# Shaping a minibinder around a tyrosine of Hdd11-like

A tyrosine on a loop of the putative defense protein Hdd11-like, from Samia ricini, lay at the centre of this binding site. The starting design, a 92-residue minibinder, gathered side chains from both of its helices around it. The structures and binding effects described here, however plausible, were computed and not measured.

Target sequence: YPTGAPPSACFDMIPGHAADVQTVPAPYTITTAVSSVKAGHSIDVVISGKTPEDKMAGILLEARQGDKIVGTWTVSPDDTFSQPLNCGEPNNAVTHKMHAKELDRQTVSYPWTAPKDLEGDVVFKVTIVKSYAVFWVGIESAPVKVLSH

Starting binder: SRAERKRAVQARIDRVDERAMRILGRKYGFQGRLAAAQEEEARLEAEGASGRAIRRVQRLQRRLERLIRRKWRQLQPLGARLKRLMAERARL

Predicted structure:
Amino acid sequence: YPTGAPPSACFDMIPGHAADVQTVPAPYTITTAVSSVKAGHSIDVVISGKTPEDKMAGILLEARQGDKIVGTWTVSPDDTFSQPLNCGEPNNAVTHKMHAKELDRQTVSYPWTAPKDLEGDVVFKVTIVKSYAVFWVGIESAPVKVLSH
Amino acid sequence: SRAERKRAVQARIDRVDERAMRILGRKYGFQGRLAAAQEEEARLEAEGASGRAIRRVQRLQRRLERLIRRKWRQLQPLGARLKRLMAERARL
Repeated sequence: YPTGAPPSACFDMIPGHAADVQTVPAPYTITTAVSSVKAGHSIDVVISGKTPEDKMAGILLEARQGDKIVGTWTVSPDDTFSQPLNCGEPNNAVTHKMHAKELDRQTVSYPWTAPKDLEGDVVFKVTIVKSYAVFWVGIESAPVKVLSH
Repeated sequence: SRAERKRAVQARIDRVDERAMRILGRKYGFQGRLAAAQEEEARLEAEGASGRAIRRVQRLQRRLERLIRRKWRQLQPLGARLKRLMAERARL
């Protein structure tokens, strides 16, 4: 499903750029306000650039338990930067959509809903494109514990 | 001066990056249209639609695939140029 990101990017999270991935620390964070959530409930996942110059032109955002892409994301239909992506299951990833450069974002936030039947640690992972030649792959959050309901 | 050279290199980086991002945006647009066409083909097959209807959607898919490959090829030299310009900036 190559809407925003191609299907192969769902698993390796590598954008199809003709440039090398950055190996220096990313000037972005991916965080949550809490370290646990009940299965079936939602938390906000925040991705933020460290300075106003650290804007995001593109993203691919997933929640993972091990290698499995889990849960679902809520993205407003009116969102001018983002759209949900199906990486094997409906709405289990978030990607950017086509937008003017002036709409690049320093900070975004998306509700993530834990599956009702999941228990254990989940890590949020994001690939961020700052510019065509400057991108970071698979930046991780601290683990969030999904509690059985 | 060194400051003037840095500004000149940065301006070139910005122009090439903007062109590459526009081409990438078009590539992503074609990729989205390809996904929609693939879903349409699957729906038509499930409905038992005519071979003509299915072949029309398949031709669209092949056209979109060619456009995607063309955009990828256009991006290769821009990525290489950006790498060289960024190395030049780092030396200043």

Binder residues Ala20, Met21 and Leu24 on helix 1, with Leu75 and Leu82 on helix 2, surrounded that tyrosine, target Tyr132, while binder Asp17 hydrogen-bonded to its backbone. Each candidate was made from, and compared with, the best design up to that point, called the parent sequence.

## Arg19Gln

Arg19Gln had a predicted consequence for complex formation: a loss. Binder Arg19, on helix 1, had no persistent contact with the target, yet the glutamine version could not be placed reliably against it. The contacts did not explain why. Arginine was retained.

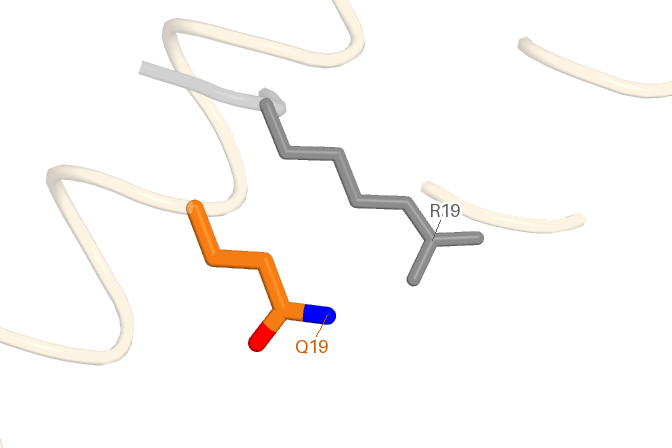
Arg19Gln, with the old side chain in gray and the new in orange; target residues, blue in other close-ups, were too distant to draw. In every panel, a dashed line is a polar contact in that particular model; the text goes by what most predictions agree on, which may be fewer bonds.

## Glu18Lys

The predicted affinity conferred by Glu18Lys probably trailed that of the parent sequence. Neither side chain at this helix 1 position engaged the target consistently. Elsewhere, binder Trp72 lost target His17 and Ala18, although binder Asp17 gained a hydrogen bond to the backbone of target Ala133. Placing a positive charge near target Lys101 may have been unfavorable. The substitution was dropped.

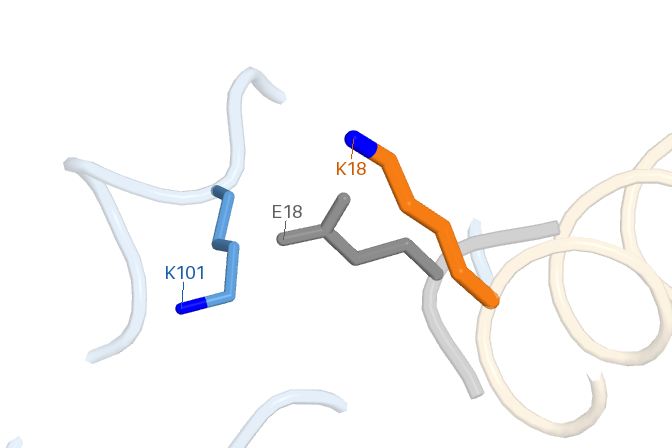
Glu18Lys, shown with target Lys101.

## Gly25Gln and Glu39Leu

Introducing Gly25Gln and Glu39Leu into helix 1 kept the binder's predicted affinity about the same. Where glycine had made no lasting contact, Gln25 hydrogen-bonded to target His99, including its backbone, while Leu39 grazed target Asn86. The binder also shifted, and its Leu24 and Trp72 lost target His17, so gains and losses may have cancelled. Neither substitution was kept.

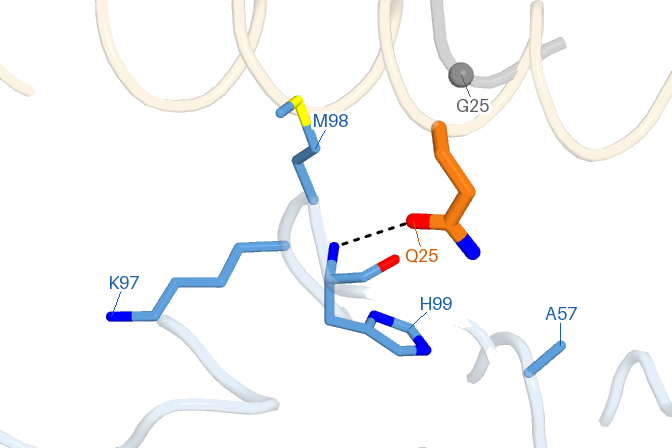
Gly25Gln, shown with target Ala57, Lys97, Met98 and His99.

## Glu18Asp and Tyr28Asn

For Glu18Asp with Tyr28Asn, the computed effect on complex formation was a gain. On helix 1, Tyr28 had rested against target Gly4; the smaller Asn28 hydrogen-bonded to that residue's backbone and lay against target Pro6. Binder Asp18 made a glancing contact with target Lys101, and binder Asp17 added a hydrogen bond to the backbone of target Ala133.

A short amide plausibly suited a loop where glycine leaves the backbone accessible, but neither substitution was tested alone. Both entered the new parent sequence.

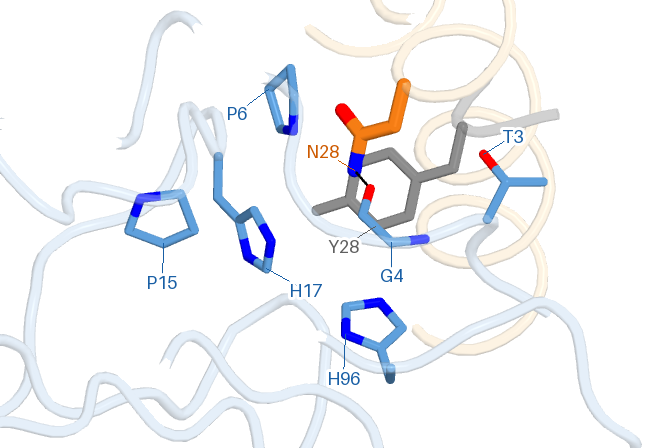
Tyr28Asn, shown with target residues including Thr3, Gly4 and Pro6.

## Met86Val

With Met86Val, modelled affinity fell below that of the parent sequence. Met86, on helix 2, had just reached target Ala133, and valine made no stable contact. The binder moved, bringing its Ala35 against target Tyr1 but separating its Gln31 from target Pro6 and its Trp72 from target His17 and Ala18. Valine is shorter than methionine and less favorable in helices, and either property could have disturbed the fit. Methionine stayed.

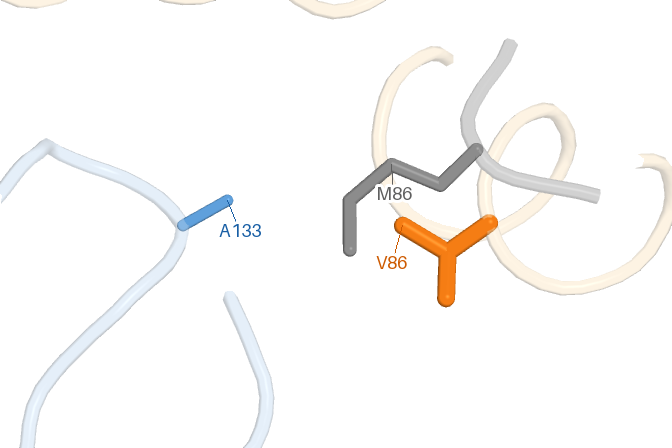
Met86Val, shown with target Ala133.

## Arg22Ala

Introducing Arg22Ala left the expected affinity essentially unchanged. Arginine and alanine at this helix 1 position both merely brushed target Tyr1, suggesting that the long, charged side chain contributed little. The parent sequence kept Arg22.

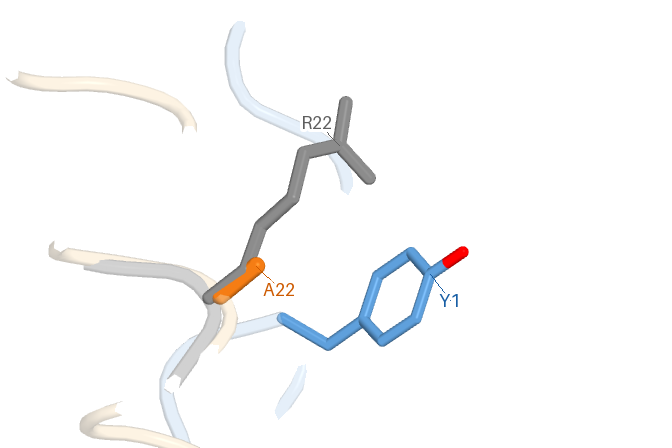
Arg22Ala, shown with target Tyr1.

## Gly25Asn

Gly25Asn made no appreciable difference to predicted complex formation. In this parent sequence, the backbone of Gly25 hydrogen-bonded to target Thr3; Asn25 instead leaned against target Met98. Binder Asn28 picked up contact with target Thr3, while binder Asp17 lost its bond to target Ala133. The exchange appeared even and was not carried forward.

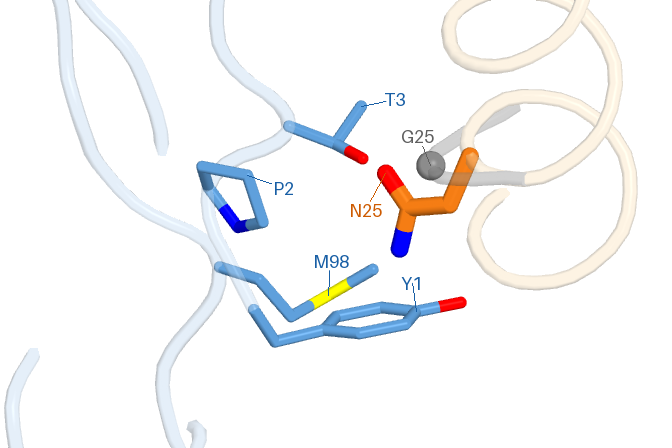
Gly25Asn, shown with target Tyr1, Pro2, Thr3 and Met98.

## Ala20Trp and Leu24Tyr

The predicted affinity conferred by Ala20Trp and Leu24Tyr trailed that of the parent sequence by a wide margin. Both original helix 1 residues had sat against target Tyr132, with Leu24 also meeting target His17. With the larger aromatic side chains, no dependable binding arrangement emerged. They likely crowded the space for the target's tyrosine, although the damage could not be assigned to either alone. Both were discarded.

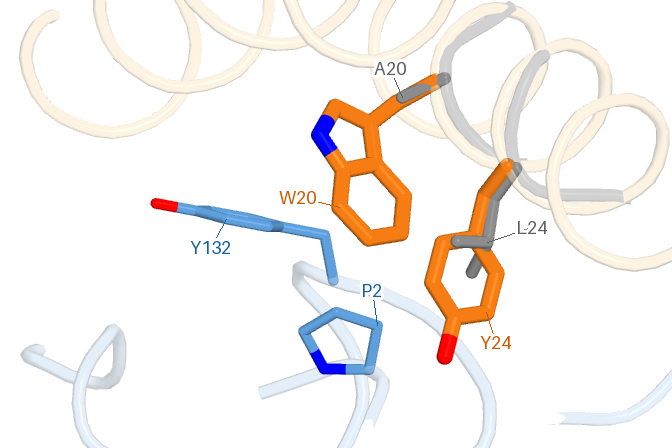
Ala20Trp and Leu24Tyr, with the old binder overlaid on the new pose, shown with target Pro2 and Tyr132.

## Gln31Leu and Trp72Leu

Putting Gln31Leu and Trp72Leu into the binder roughly preserved its computed affinity. On helix 1, Leu31 lay against target Pro6, as glutamine had. On helix 2, Leu72 gave up the tryptophan's contacts with target Gly16, His17 and Ala18. That broad ring therefore seemed dispensable, unless Leu31 compensated for its removal. The parent sequence stood.

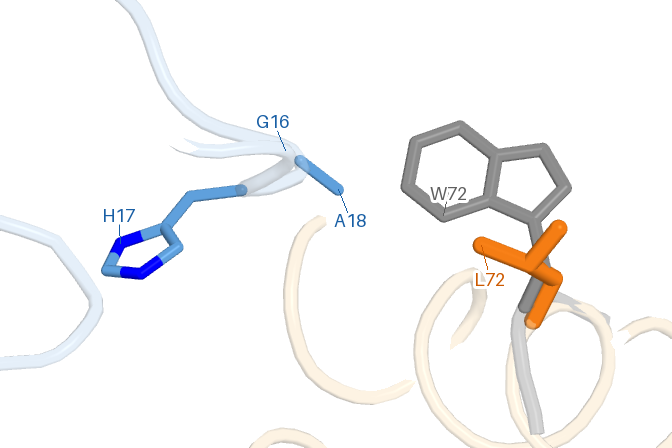
Trp72Leu, shown with target Gly16, His17 and Ala18.

## Gly25Leu

The modelled consequence of Gly25Leu for complex formation was negligible. The glycine's backbone hydrogen bond to target Thr3 gave way to light leucine contacts with target His96 and Met98. As the binder resettled, its Arg26 met target Met98, while its Gln31 left target Pro6 and its Trp72 left target Ala18. Like the amides before it, leucine rearranged contacts without a net benefit, and glycine remained.

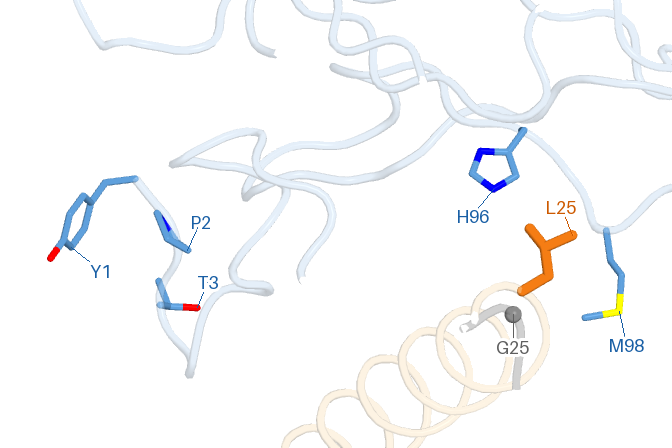
Gly25Leu, shown with target residues including Thr3, His96 and Met98.

## Leu75Gln

The predicted affinity conferred by Leu75Gln far exceeded that of the parent sequence. Leu75, on helix 2, had offered target Tyr132 only a nonpolar surface. Gln75 hydrogen-bonded both to that tyrosine and to the backbone of target Gly16. Binder Leu24 also came against this glycine, and binder Lys27 bonded to its backbone, although binder Asp17 lost its bond to target Ala133.

Tyrosine carries a hydroxyl as well as a ring, and an amide can both donate and accept hydrogen bonds. Glutamine probably satisfied polar groups that leucine could only cover. This candidate became the parent sequence.

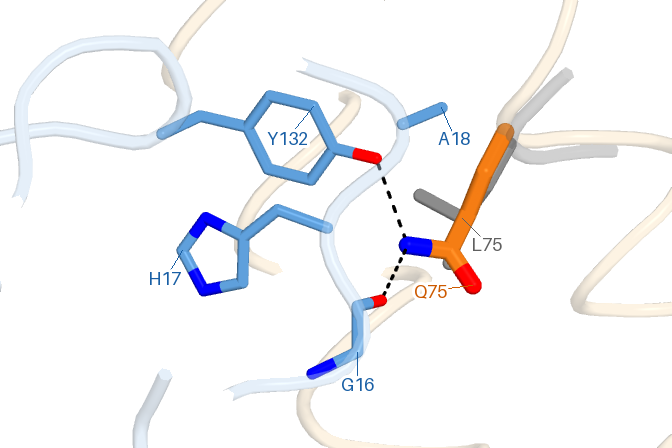
Leu75Gln, shown with target Gly16, His17, Ala18 and Tyr132.

## Gly32Glu

Introducing Gly32Glu raised the binder's predicted affinity slightly. Gly32, on helix 1, had skimmed target Pro7, and glutamate extended that faint contact to target Thr3 and Gly4. Binder Met21 gained contact with target Ser131, while binder Asn28 lost its hydrogen bond to target Gly4. These changes offered no clear explanation, though replacing a flexible glycine may have steadied the helix. The substitution was carried forward.

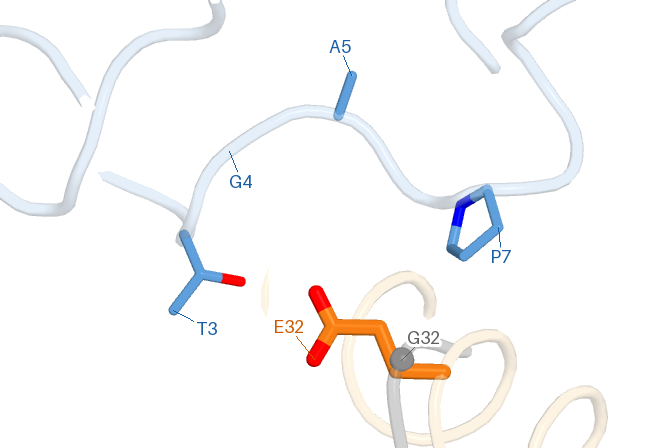
Gly32Glu, shown with target Thr3, Gly4, Ala5 and Pro7.

## Asp17Glu and Trp72Glu

For Asp17Glu with Trp72Glu, the expected effect on complex formation was a loss. Asp17 had nestled against target Tyr132 and bonded to its backbone, whereas the longer Glu17 bonded to target Ser131. Glu72 did not maintain the tryptophan's contacts with target His17 and Ala18. Binder Met21, Leu24 and Asn28 also lost target Ser131, Gly16 and Pro6, respectively.

The earlier tolerance of Leu72 cast suspicion on Glu17, but a new negative charge at position 72 could also have been responsible. Neither substitution was kept.

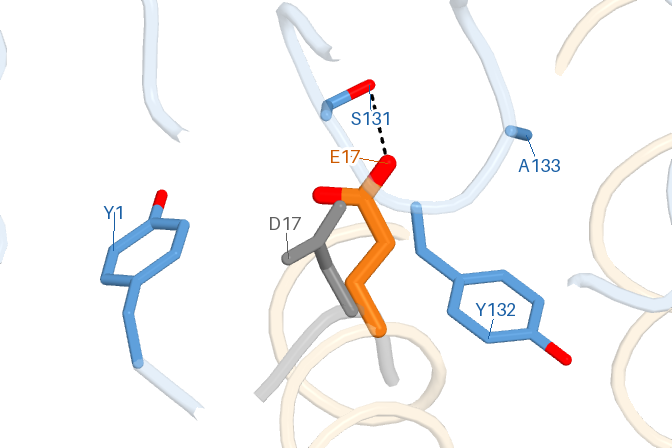
Asp17Glu, shown with target Tyr1, Ser131, Tyr132 and Ala133.

## Lys27Gln and Trp72Phe

The computed affinity conferred by Lys27Gln and Trp72Phe about equalled that of the parent sequence. On helix 1, Gln27 only grazed target Gly16, losing the lysine's hydrogen bond, while Phe72 retained target Ala18 but not His17. Binder Leu24 and Gln75 lost their links to target Gly16, and binder Asp17 sat less closely against target Tyr132.

In return, binder Gln75 settled against that tyrosine and binder Asp14 formed a salt bridge with target Lys101, which may have balanced the losses. The parent sequence was retained.

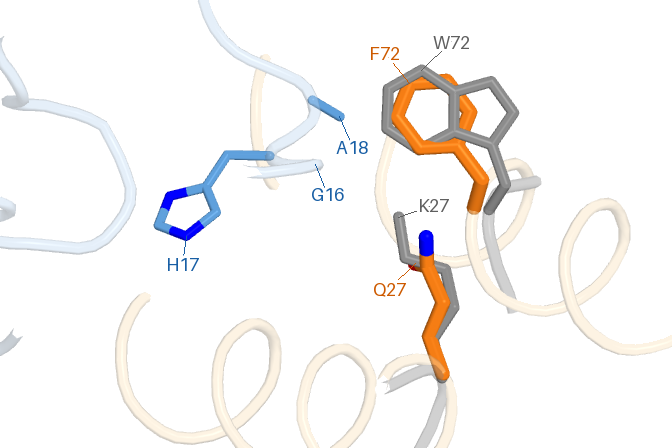
Lys27Gln and Trp72Phe, shown with target Gly16, His17 and Ala18.

## The resulting design

The best design was the candidate that added Gly32Glu to Glu18Asp, Tyr28Asn and Leu75Gln. It was predicted to bind far better than the starting design, with a confidently modelled interface.

Final binder: SRAERKRAVQARIDRVDDRAMRILGRKNGFQERLAAAQEEEARLEAEGASGRAIRRVQRLQRRLERLIRRKWRQQQPLGARLKRLMAERARL

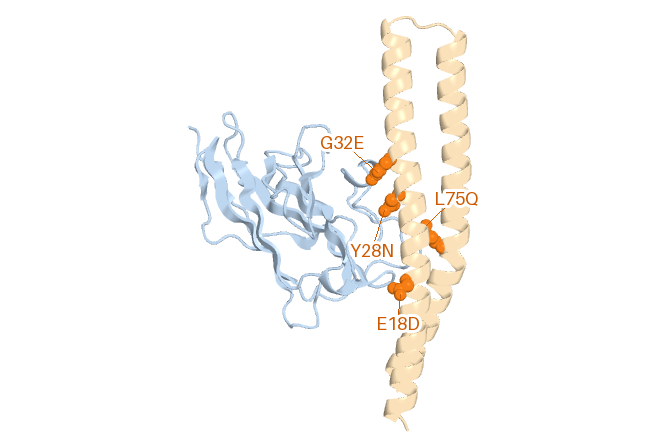
The whole final complex, with the target in pale blue, the binder in pale orange and side chains that differ from the start as orange spheres.

## What this target wanted from a binder

The predictions favored a close-fitting, largely nonpolar cradle for target Tyr132, built from binder Ala20, Met21, Leu24 and Leu82, with well-placed polar partners. A short aspartate at binder position 17 reached the tyrosine's backbone, and glutamine at 75, the source of the largest gain, linked the tyrosine to target Gly16.

Around that core, they favored methionine at binder position 86, long enough to reach target Ala133 and Val134. They also preferred binder Asn28, beside target Pro6, in combination with binder Asp18, and marginally preferred glutamate to glycine at 32. Binder positions 22 and 25 tolerated the replacements tried, as did 27, 31 and 39 within paired substitutions, and 72 when it stayed hydrophobic.

The predictions disfavored bulky aromatics at binder positions 20 and 24 together, glutamates at 17 and 72 together, valine at 86, glutamine at 19 and probably lysine at 18. Above all, they favored leaving the target's tyrosine enough room while giving its polar groups hydrogen-bond partners.